Side-chain substitutions in a minibinder against a zinc finger/thioredoxin putative domain protein

The starting design is a 73-residue minibinder with three helices, set against a helical surface of a zinc finger/thioredoxin putative domain-containing protein from the FCB group. All structures and binding effects described here come from computer prediction, not from experiment.

Target: MIVACPKCGKRYQVPDEKIGDAPRRLRCRNCSEIFTVAPSSTPPPQKPSSEPVEESSTARARRLARVLASDMVVYNKETVDKARREGNLAEVMCAEIDRSWQLWKSRFPEEAVNRSDLFRDALREILAAGSDDFDGWEP

Starting binder: QPLTEEELREIFSKNAPVFRENPDDPKGNRLVLDRLYEEVMREKGIPPEEAREYIRRNALRFTRRFMDFLDSQ

Modelled complex:
Amino acid sequence: MIVACPKCGKRYQVPDEKIGDAPRRLRCRNCSEIFTVAPSSTPPPQKPSSEPVEESSTARARRLARVLASDMVVYNKETVDKARREGNLAEVMCAEIDRSWQLWKSRFPEEAVNRSDLFRDALREILAAGSDDFDGWEP
Amino acid sequence: QPLTEEELREIFSKNAPVFRENPDDPKGNRLVLDRLYEEVMREKGIPPEEAREYIRRNALRFTRRFMDFLDSQ
């Protein structure tokens, strides 16, 4: 991507990899000004409207799935820790998963039909800590 | 009731900006929300262990209520 120093206007070609997925502070080689550069996929600094940016239904569904999985771990820590060691998470946590699924489904009925992977991914990432306990999980 | 409807709405109002600004940090968001619940119950004289157990027993209901609050805003 191409960036410009806000003080002197000099332009630089900066590899997207060097910036990554978060804002970075760079030093202008011409005037030594330190300025922040955001990834090109980040919304531009332009404000196209005064309205708040509305989050998509799919993004909200993913977030709720992650909240529910995190709650299962936080409020059942000892049980989850034991089940992770024994490899029986799906069996041991079945009731909590079903209750959480019903809540998720009630709020995101379309995603429950065509994007159940969002819920399964949250189980894998958060409840199973990356293990494959839920790779075949279906509601 | 350890937490009334008006108390919940105030707690949710305080937590909503934190939740919106930190969409990928569910653990941090939970800590903020639970601290708000505990603070209100402490002011009402509820012992800390009783407050924590109440939060644990009601976690799904409170999550449902908070999501409803966010959708209504």

The binder's third helix runs from the target's Tyr75 past Arg99 and Leu103 to Leu64 and Arg107. Its second helix meets target Arg66, Val67, Ser70, Asp71 and Tyr75, while its first helix and the following loop reach target Arg62, Arg63 and Val67. Substitutions always refer to the binder.

1. Problem. Asp68Pro replaces a third-helix residue that forms a salt bridge with target Arg107. Is the variant predicted to bind less well than the starting design? Solution. Yes, much less well, and no reliable complex emerges. Proline removes the charge and lacks the backbone NH a helix needs, so both the bridge and the helix probably suffer.

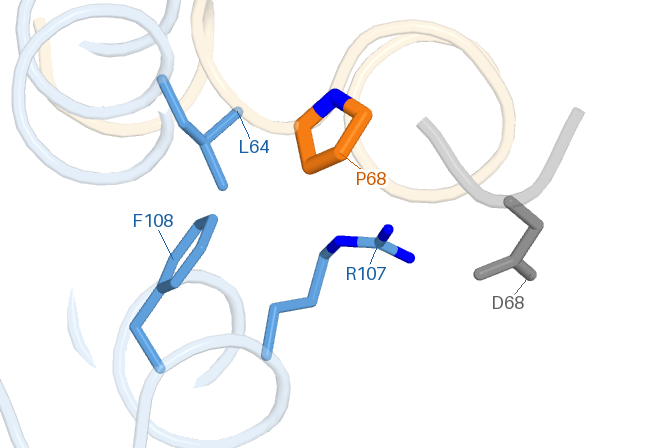
Asp68Pro beside target Leu64, Arg107 and Phe108, with the old side chain gray, the new one orange and target residues blue. Throughout, dashed lines are the polar contacts of just the one model drawn; the description keeps to bonds found in a majority of the models.

2. Problem. Leu60, in the third helix, rests against target Arg99. Should Leu60Val be considered a gain-of-binding variant? Solution. No, it loses predicted binding, and its placement is uncertain. Valine is shorter and less suited to helices, and may not reach the arginine's hydrocarbon stem.

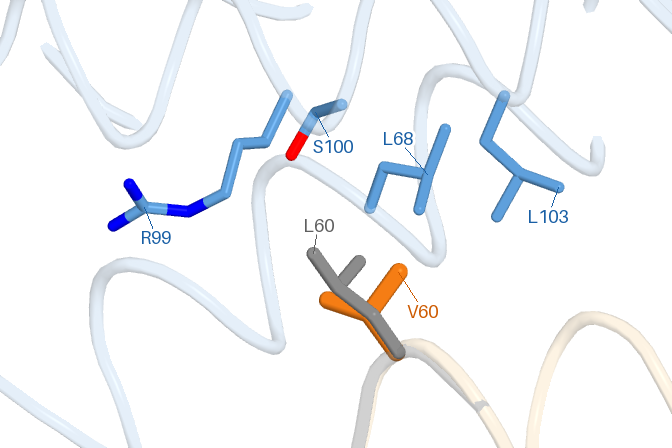
Leu60Val with target Arg99, Ser100 and Leu103.

3. Problem. In the third helix, Ile55 lies against target Tyr75 and the binder's Asp71 pairs with target Arg107. True or false: Ile55Thr+Asp71Phe is expected to outperform the starting design. Solution. False, it falls far short, with no dependable binding position. A nonpolar contact becomes more polar and a charge pair disappears; either could be responsible.

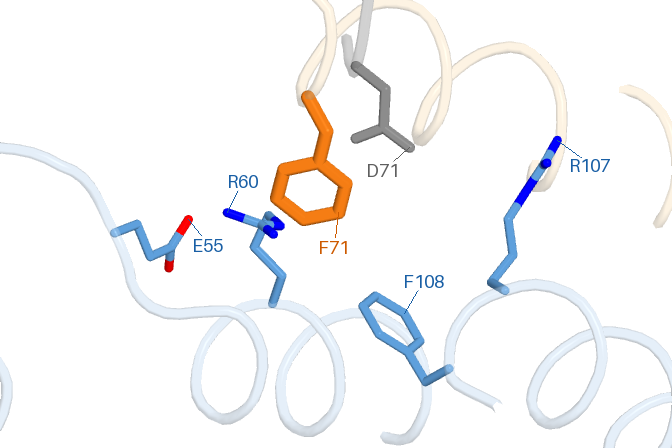
Asp71Phe with target Arg60, Arg107 and Phe108.

4. Problem. First-helix Phe19 touches target Arg63 and Val67, while second-helix Arg30 forms a salt bridge with target Asp71 and leans on Tyr75. How does Phe19Tyr+Arg30Pro affect the modelled bound state? Solution. It is greatly destabilised and poorly defined. Proline may disrupt the helix as well as the bridge, but the tyrosine's share cannot be separated.

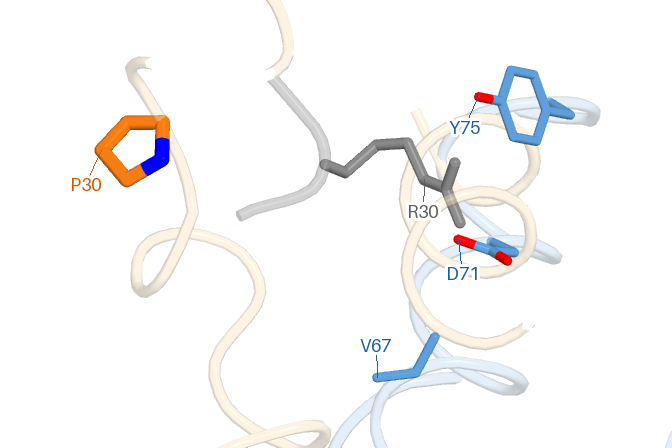
Arg30Pro with target Val67, Asp71 and Tyr75.

5. Problem. Ala59 sets a methyl group from the third helix against target Tyr75. For predicted binding, is Ala59Ile an upgrade or a downgrade? Solution. A downgrade, without a trustworthy docked structure. A larger side chain that branches next to the backbone probably crowds the ring.

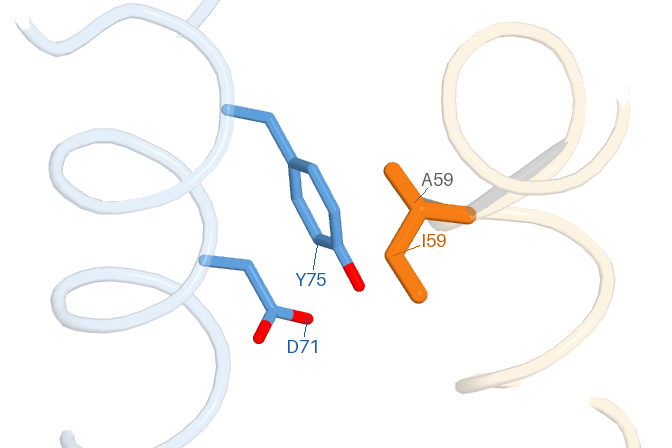
Ala59Ile with target Asp71 and Tyr75.

6. Problem. Phe19Ser+Met67Pro alters the ring touching target Arg63 and Val67, and a third-helix methionine that contacts target Leu64 and Arg107, with a backbone hydrogen bond to the latter. Is weaker binding expected? Solution. Yes, far weaker, and the binder finds no convincing position. Lost nonpolar surface and a proline within a helix are both plausible causes.

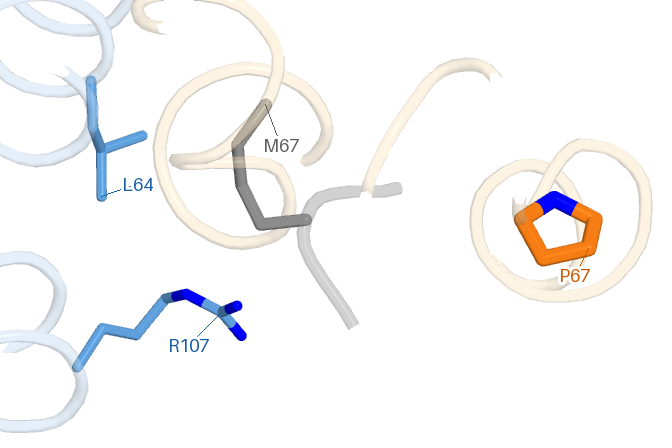
Met67Pro with target Leu64 and Arg107.

7. Problem. Phe19Trp enlarges the aromatic ring beside target Arg63 and Val67. Does it count as a predicted gain of binding? Solution. No, it is a loss, and the complex is uncertain. In this arrangement, the space may suit phenylalanine better than a bulkier double ring.

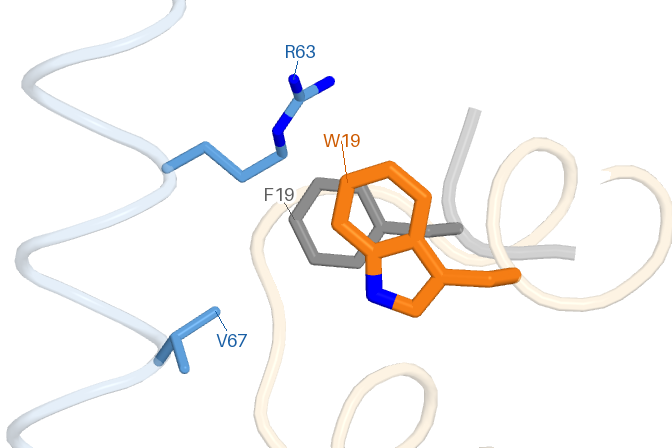
Phe19Trp with target Arg63 and Val67.

8. Problem. Pro26 opens the second helix and nestles against target Arg66, Val67 and Ser70. True or false: Pro26Arg should outperform the starting design in the prediction. Solution. False, it does far worse and cannot be placed reliably. Proline suits a helix's first turn, whereas a long positive side chain may be repelled by the nearby target arginines.

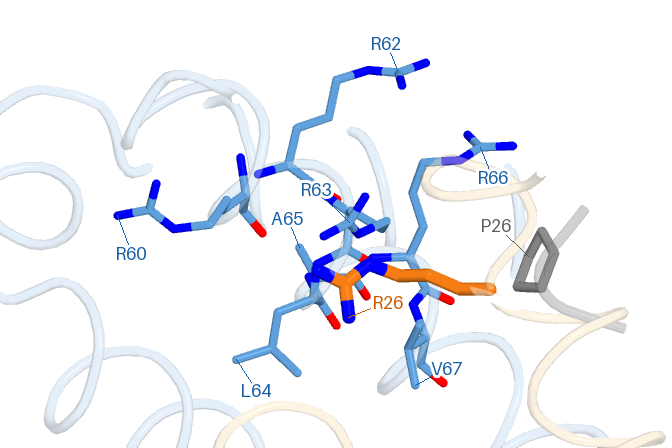
Pro26Arg with target Arg62, Arg63, Arg66 and Val67.

9. Problem. Thr63, in the third helix, hydrogen-bonds to target Asp71. What is the computed impact of Thr63Arg on the bound state? Solution. It is greatly stabilised, and this variant becomes the best design so far. The new arginine forms a salt bridge with target Asp71 and lies against Val67. It probably succeeds by offering both a complementary charge and a long stem that covers nonpolar surface.

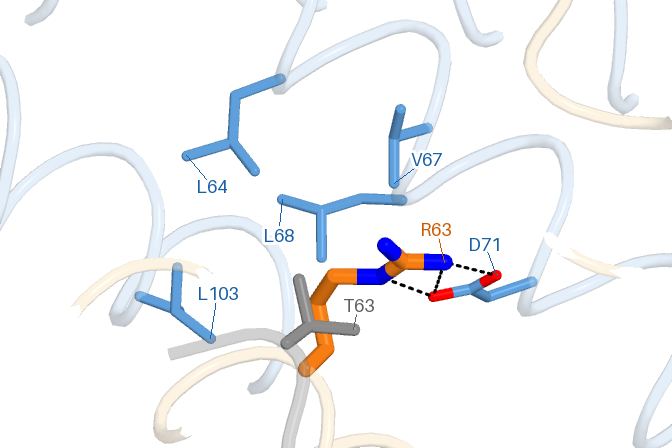
Thr63Arg with target Val67, Asp71 and Leu103.

10. Problem. Second-helix Leu33 has no lasting contact with the target. Added to Thr63Arg, is Leu33Ala a predicted upgrade or downgrade? Solution. A large downgrade, with no settled binding position. Target contacts do not explain this; the leucine may support the binder's own fold.

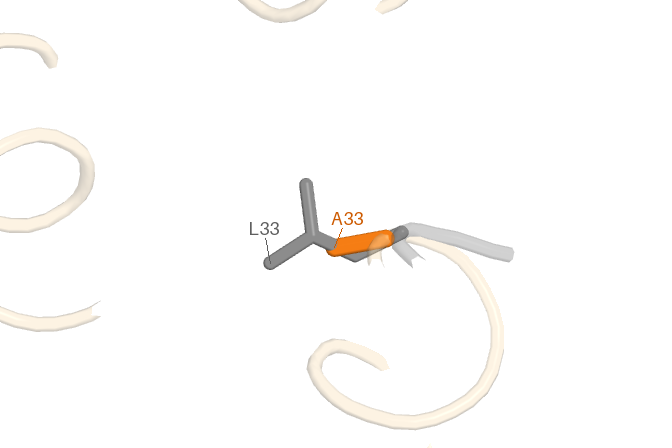
Leu33Ala, with no target residue close enough to show.

11. Problem. Ala59Thr puts a polar side chain where alanine meets target Tyr75. Is it expected to bind less well than the best design so far? Solution. Yes, by a wide margin, and its docking is unreliable. Threonine branches like isoleucine, strengthening the inference that this position needs something small.

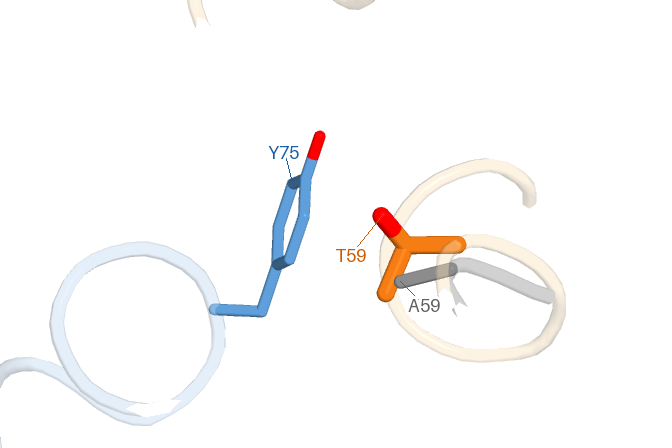
Ala59Thr with target Tyr75.

12. Problem. Asp71Pro changes the aspartate near the binder's C-terminus that pairs with target Arg107. Is this a gain-of-binding variant in the model? Solution. No, it loses heavily and yields no credible complex. As with phenylalanine here, the negative charge is gone, though proline may also distort the helix end.

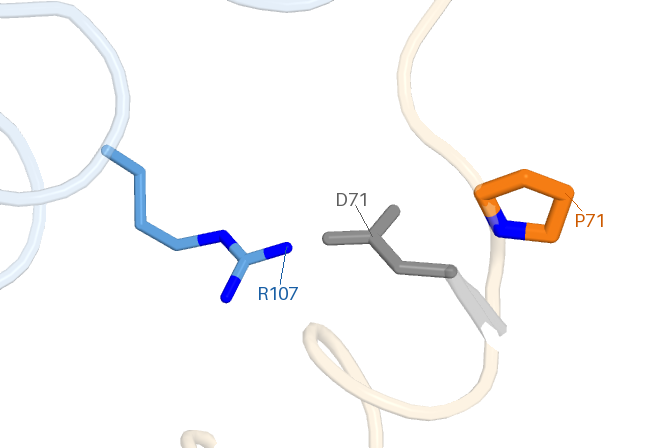
Asp71Pro with target Arg107.

13. Problem. Ile55Leu swaps the residue against target Tyr75 for its isomer. True or false: it is predicted to beat the best design so far. Solution. False, it trails badly, with an uncertain placement. Size and hydrophobicity hardly change, so isoleucine's shape seems to matter, either against the ring or within the binder.

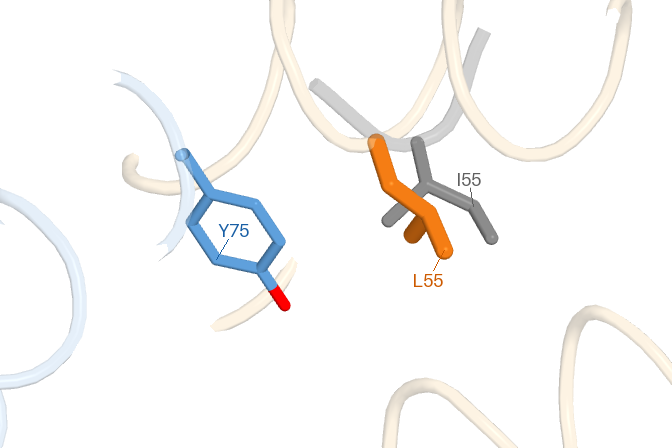
Ile55Leu with target Tyr75.

14. Problem. Loop residue Asp24 now only grazes target Arg62, and third-helix Arg64 lies against target Leu103. What does Asp24Gln+Arg64Tyr do to the modelled bound state? Solution. It is strongly destabilised and ill defined. Losing an acid near target arginines could hurt, as could replacing a flexible chain with a rigid ring, but neither is tested alone.

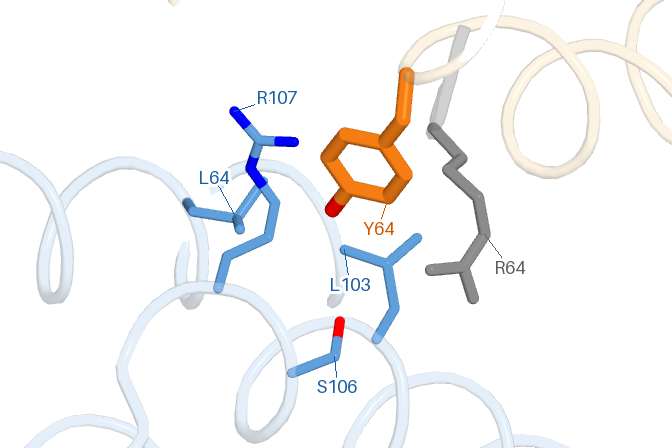
Arg64Tyr with target Leu103, Ser106 and Arg107.

15. Problem. Second-helix Asp34 touches target Tyr75 and hydrogen-bonds to it. Is Asp34Glu an upgrade or a downgrade in computed binding? Solution. A steep downgrade, lacking a dependable pose. The charge is retained, so the extra methylene may misplace the carboxylate relative to the tyrosine or to neighbours within the binder.

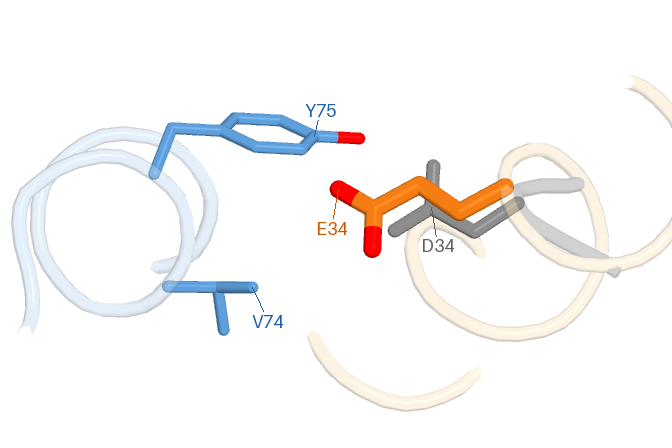
Asp34Glu with target Val74 and Tyr75.

16. Problem. Arg64Glu+Met67Phe alters the residue on target Leu103 and the one on target Leu64 and Arg107. Is it predicted to bind less well than the best design so far? Solution. Yes, less well. Both new residues keep those contacts, including the backbone hydrogen bond to target Arg107. Elsewhere, binder Asp24 gains a salt bridge to target Arg63 and binder Phe19 leaves target Val67. These changes give no clear explanation, and neither substitution can be singled out.

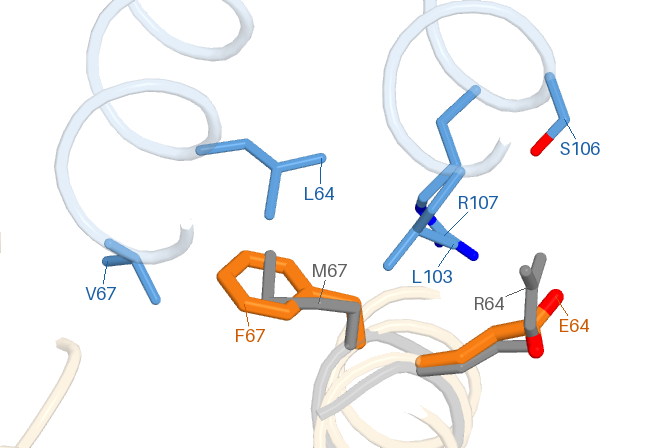
Arg64Glu+Met67Phe with target Leu64, Leu103 and Arg107.

17. Problem. Loop residue Pro23 touches target Arg63, while second-helix Tyr37 makes no consistent target contact. Should Pro23Leu+Tyr37Ile be considered a predicted gain of binding? Solution. Yes, a large one, making it the best design so far. The binder shifts, with Leu23 settling on target Val67 and forming a backbone hydrogen bond to Ser70; Ile37 still has no regular partner on the target. Binder Asp24, Pro26 and Asn29 gain contacts with target Arg66, Ile126 and Ser70, respectively. Pro26 leaves target Arg66, and Phe19 leaves target Arg63 and Val67. A more adaptable loop with a nonpolar anchor may explain the gain, but the credit belongs to the pair.

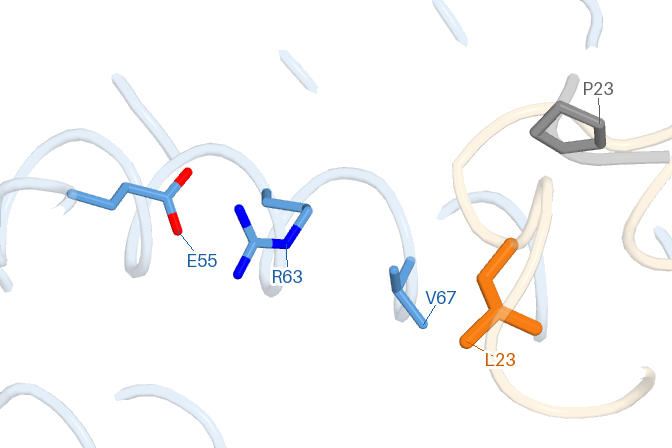
Pro23Leu with target Arg63 and Val67.

18. Problem. In this new arrangement, loop residue Asp25 just brushes target Ser70. True or false: Asp25Pro is expected to outperform the best design so far. Solution. False, it greatly underperforms. The proline only skims target Arg66, Ser70 and Ile126. Binder Asn29 gains a hydrogen bond to the backbone of target Val67, but Leu23 loses its bond to target Ser70, Asp24 leaves target Arg66 and Pro26 leaves target Ser70. A second consecutive proline probably forces the loop out of its favourable shape.

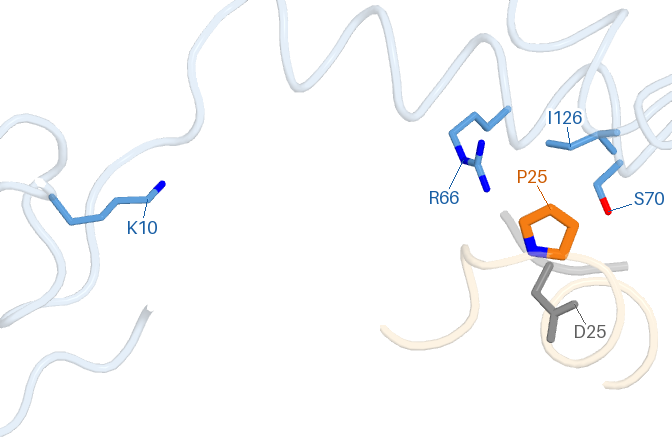
Asp25Pro with target Arg66, Ser70 and Ile126.

19. Problem. Second-helix Asp34 no longer has a persistent target contact. How would you characterise the predicted impact of Asp34Leu on the bound state? Solution. It is severely destabilised, with no reliable placement. Interface contacts cannot account for this. Since glutamate also fares badly, aspartate may have a structural role within the binder.

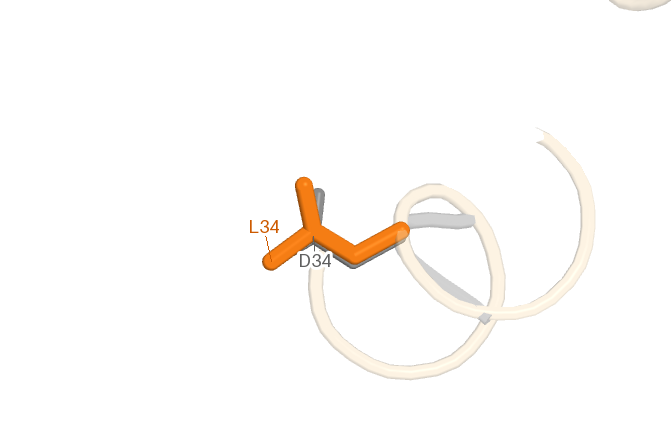
Asp34Leu, with no target residue near enough to appear.

The best design overall carries Pro23Leu, Tyr37Ile and Thr63Arg. It is predicted to bind far better than the starting design, with a confidently modelled interface.

Final binder: QPLTEEELREIFSKNAPVFRENLDDPKGNRLVLDRLIEEVMREKGIPPEEAREYIRRNALRFRRRFMDFLDSQ

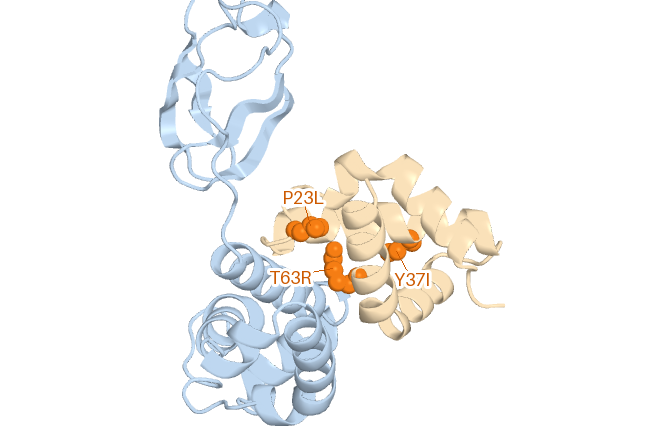
The final complex, with the target pale blue, the binder pale orange and side chains that differ from the start as orange spheres.

Against this target, the predictions favor a third helix that matches charges and fits closely. Binder position 63 does best with arginine, pairing with target Asp71 and covering Val67 and Leu103. Aspartates at binder positions 68 and 71 engage target Arg107. Target Tyr75 is best met by isoleucine at 55 and small alanine at 59. Long side chains complete this face: binder Leu60 on target Arg99 and Ser100, Arg64 on target Leu103, and Met67 on target Leu64 and Arg107. Binder Arg52 adds a salt bridge to target Glu78, though it is never varied.

In the loop and second helix, the predictions favor leucine at 23, on target Val67, together with isoleucine at 37. Compact Pro26 fits against target Ser70, Val73 and Ile126, while polar Asn29 hydrogen-bonds to target Ser70 and Asp71. Binder Arg30 and Leu33 cover target Val74, the leucine also reaching Tyr75. Aspartates are worth keeping at 25 and 34 despite little direct contact.

The predictions argue against proline at 25 or within the third helix, branched side chains at 59, arginine at 26, and removing the acids facing target Arg107. Even conservative swaps at 34, 55 and 60 reduce predicted binding, so side-chain shape deserves as much attention as charge and hydrophobicity.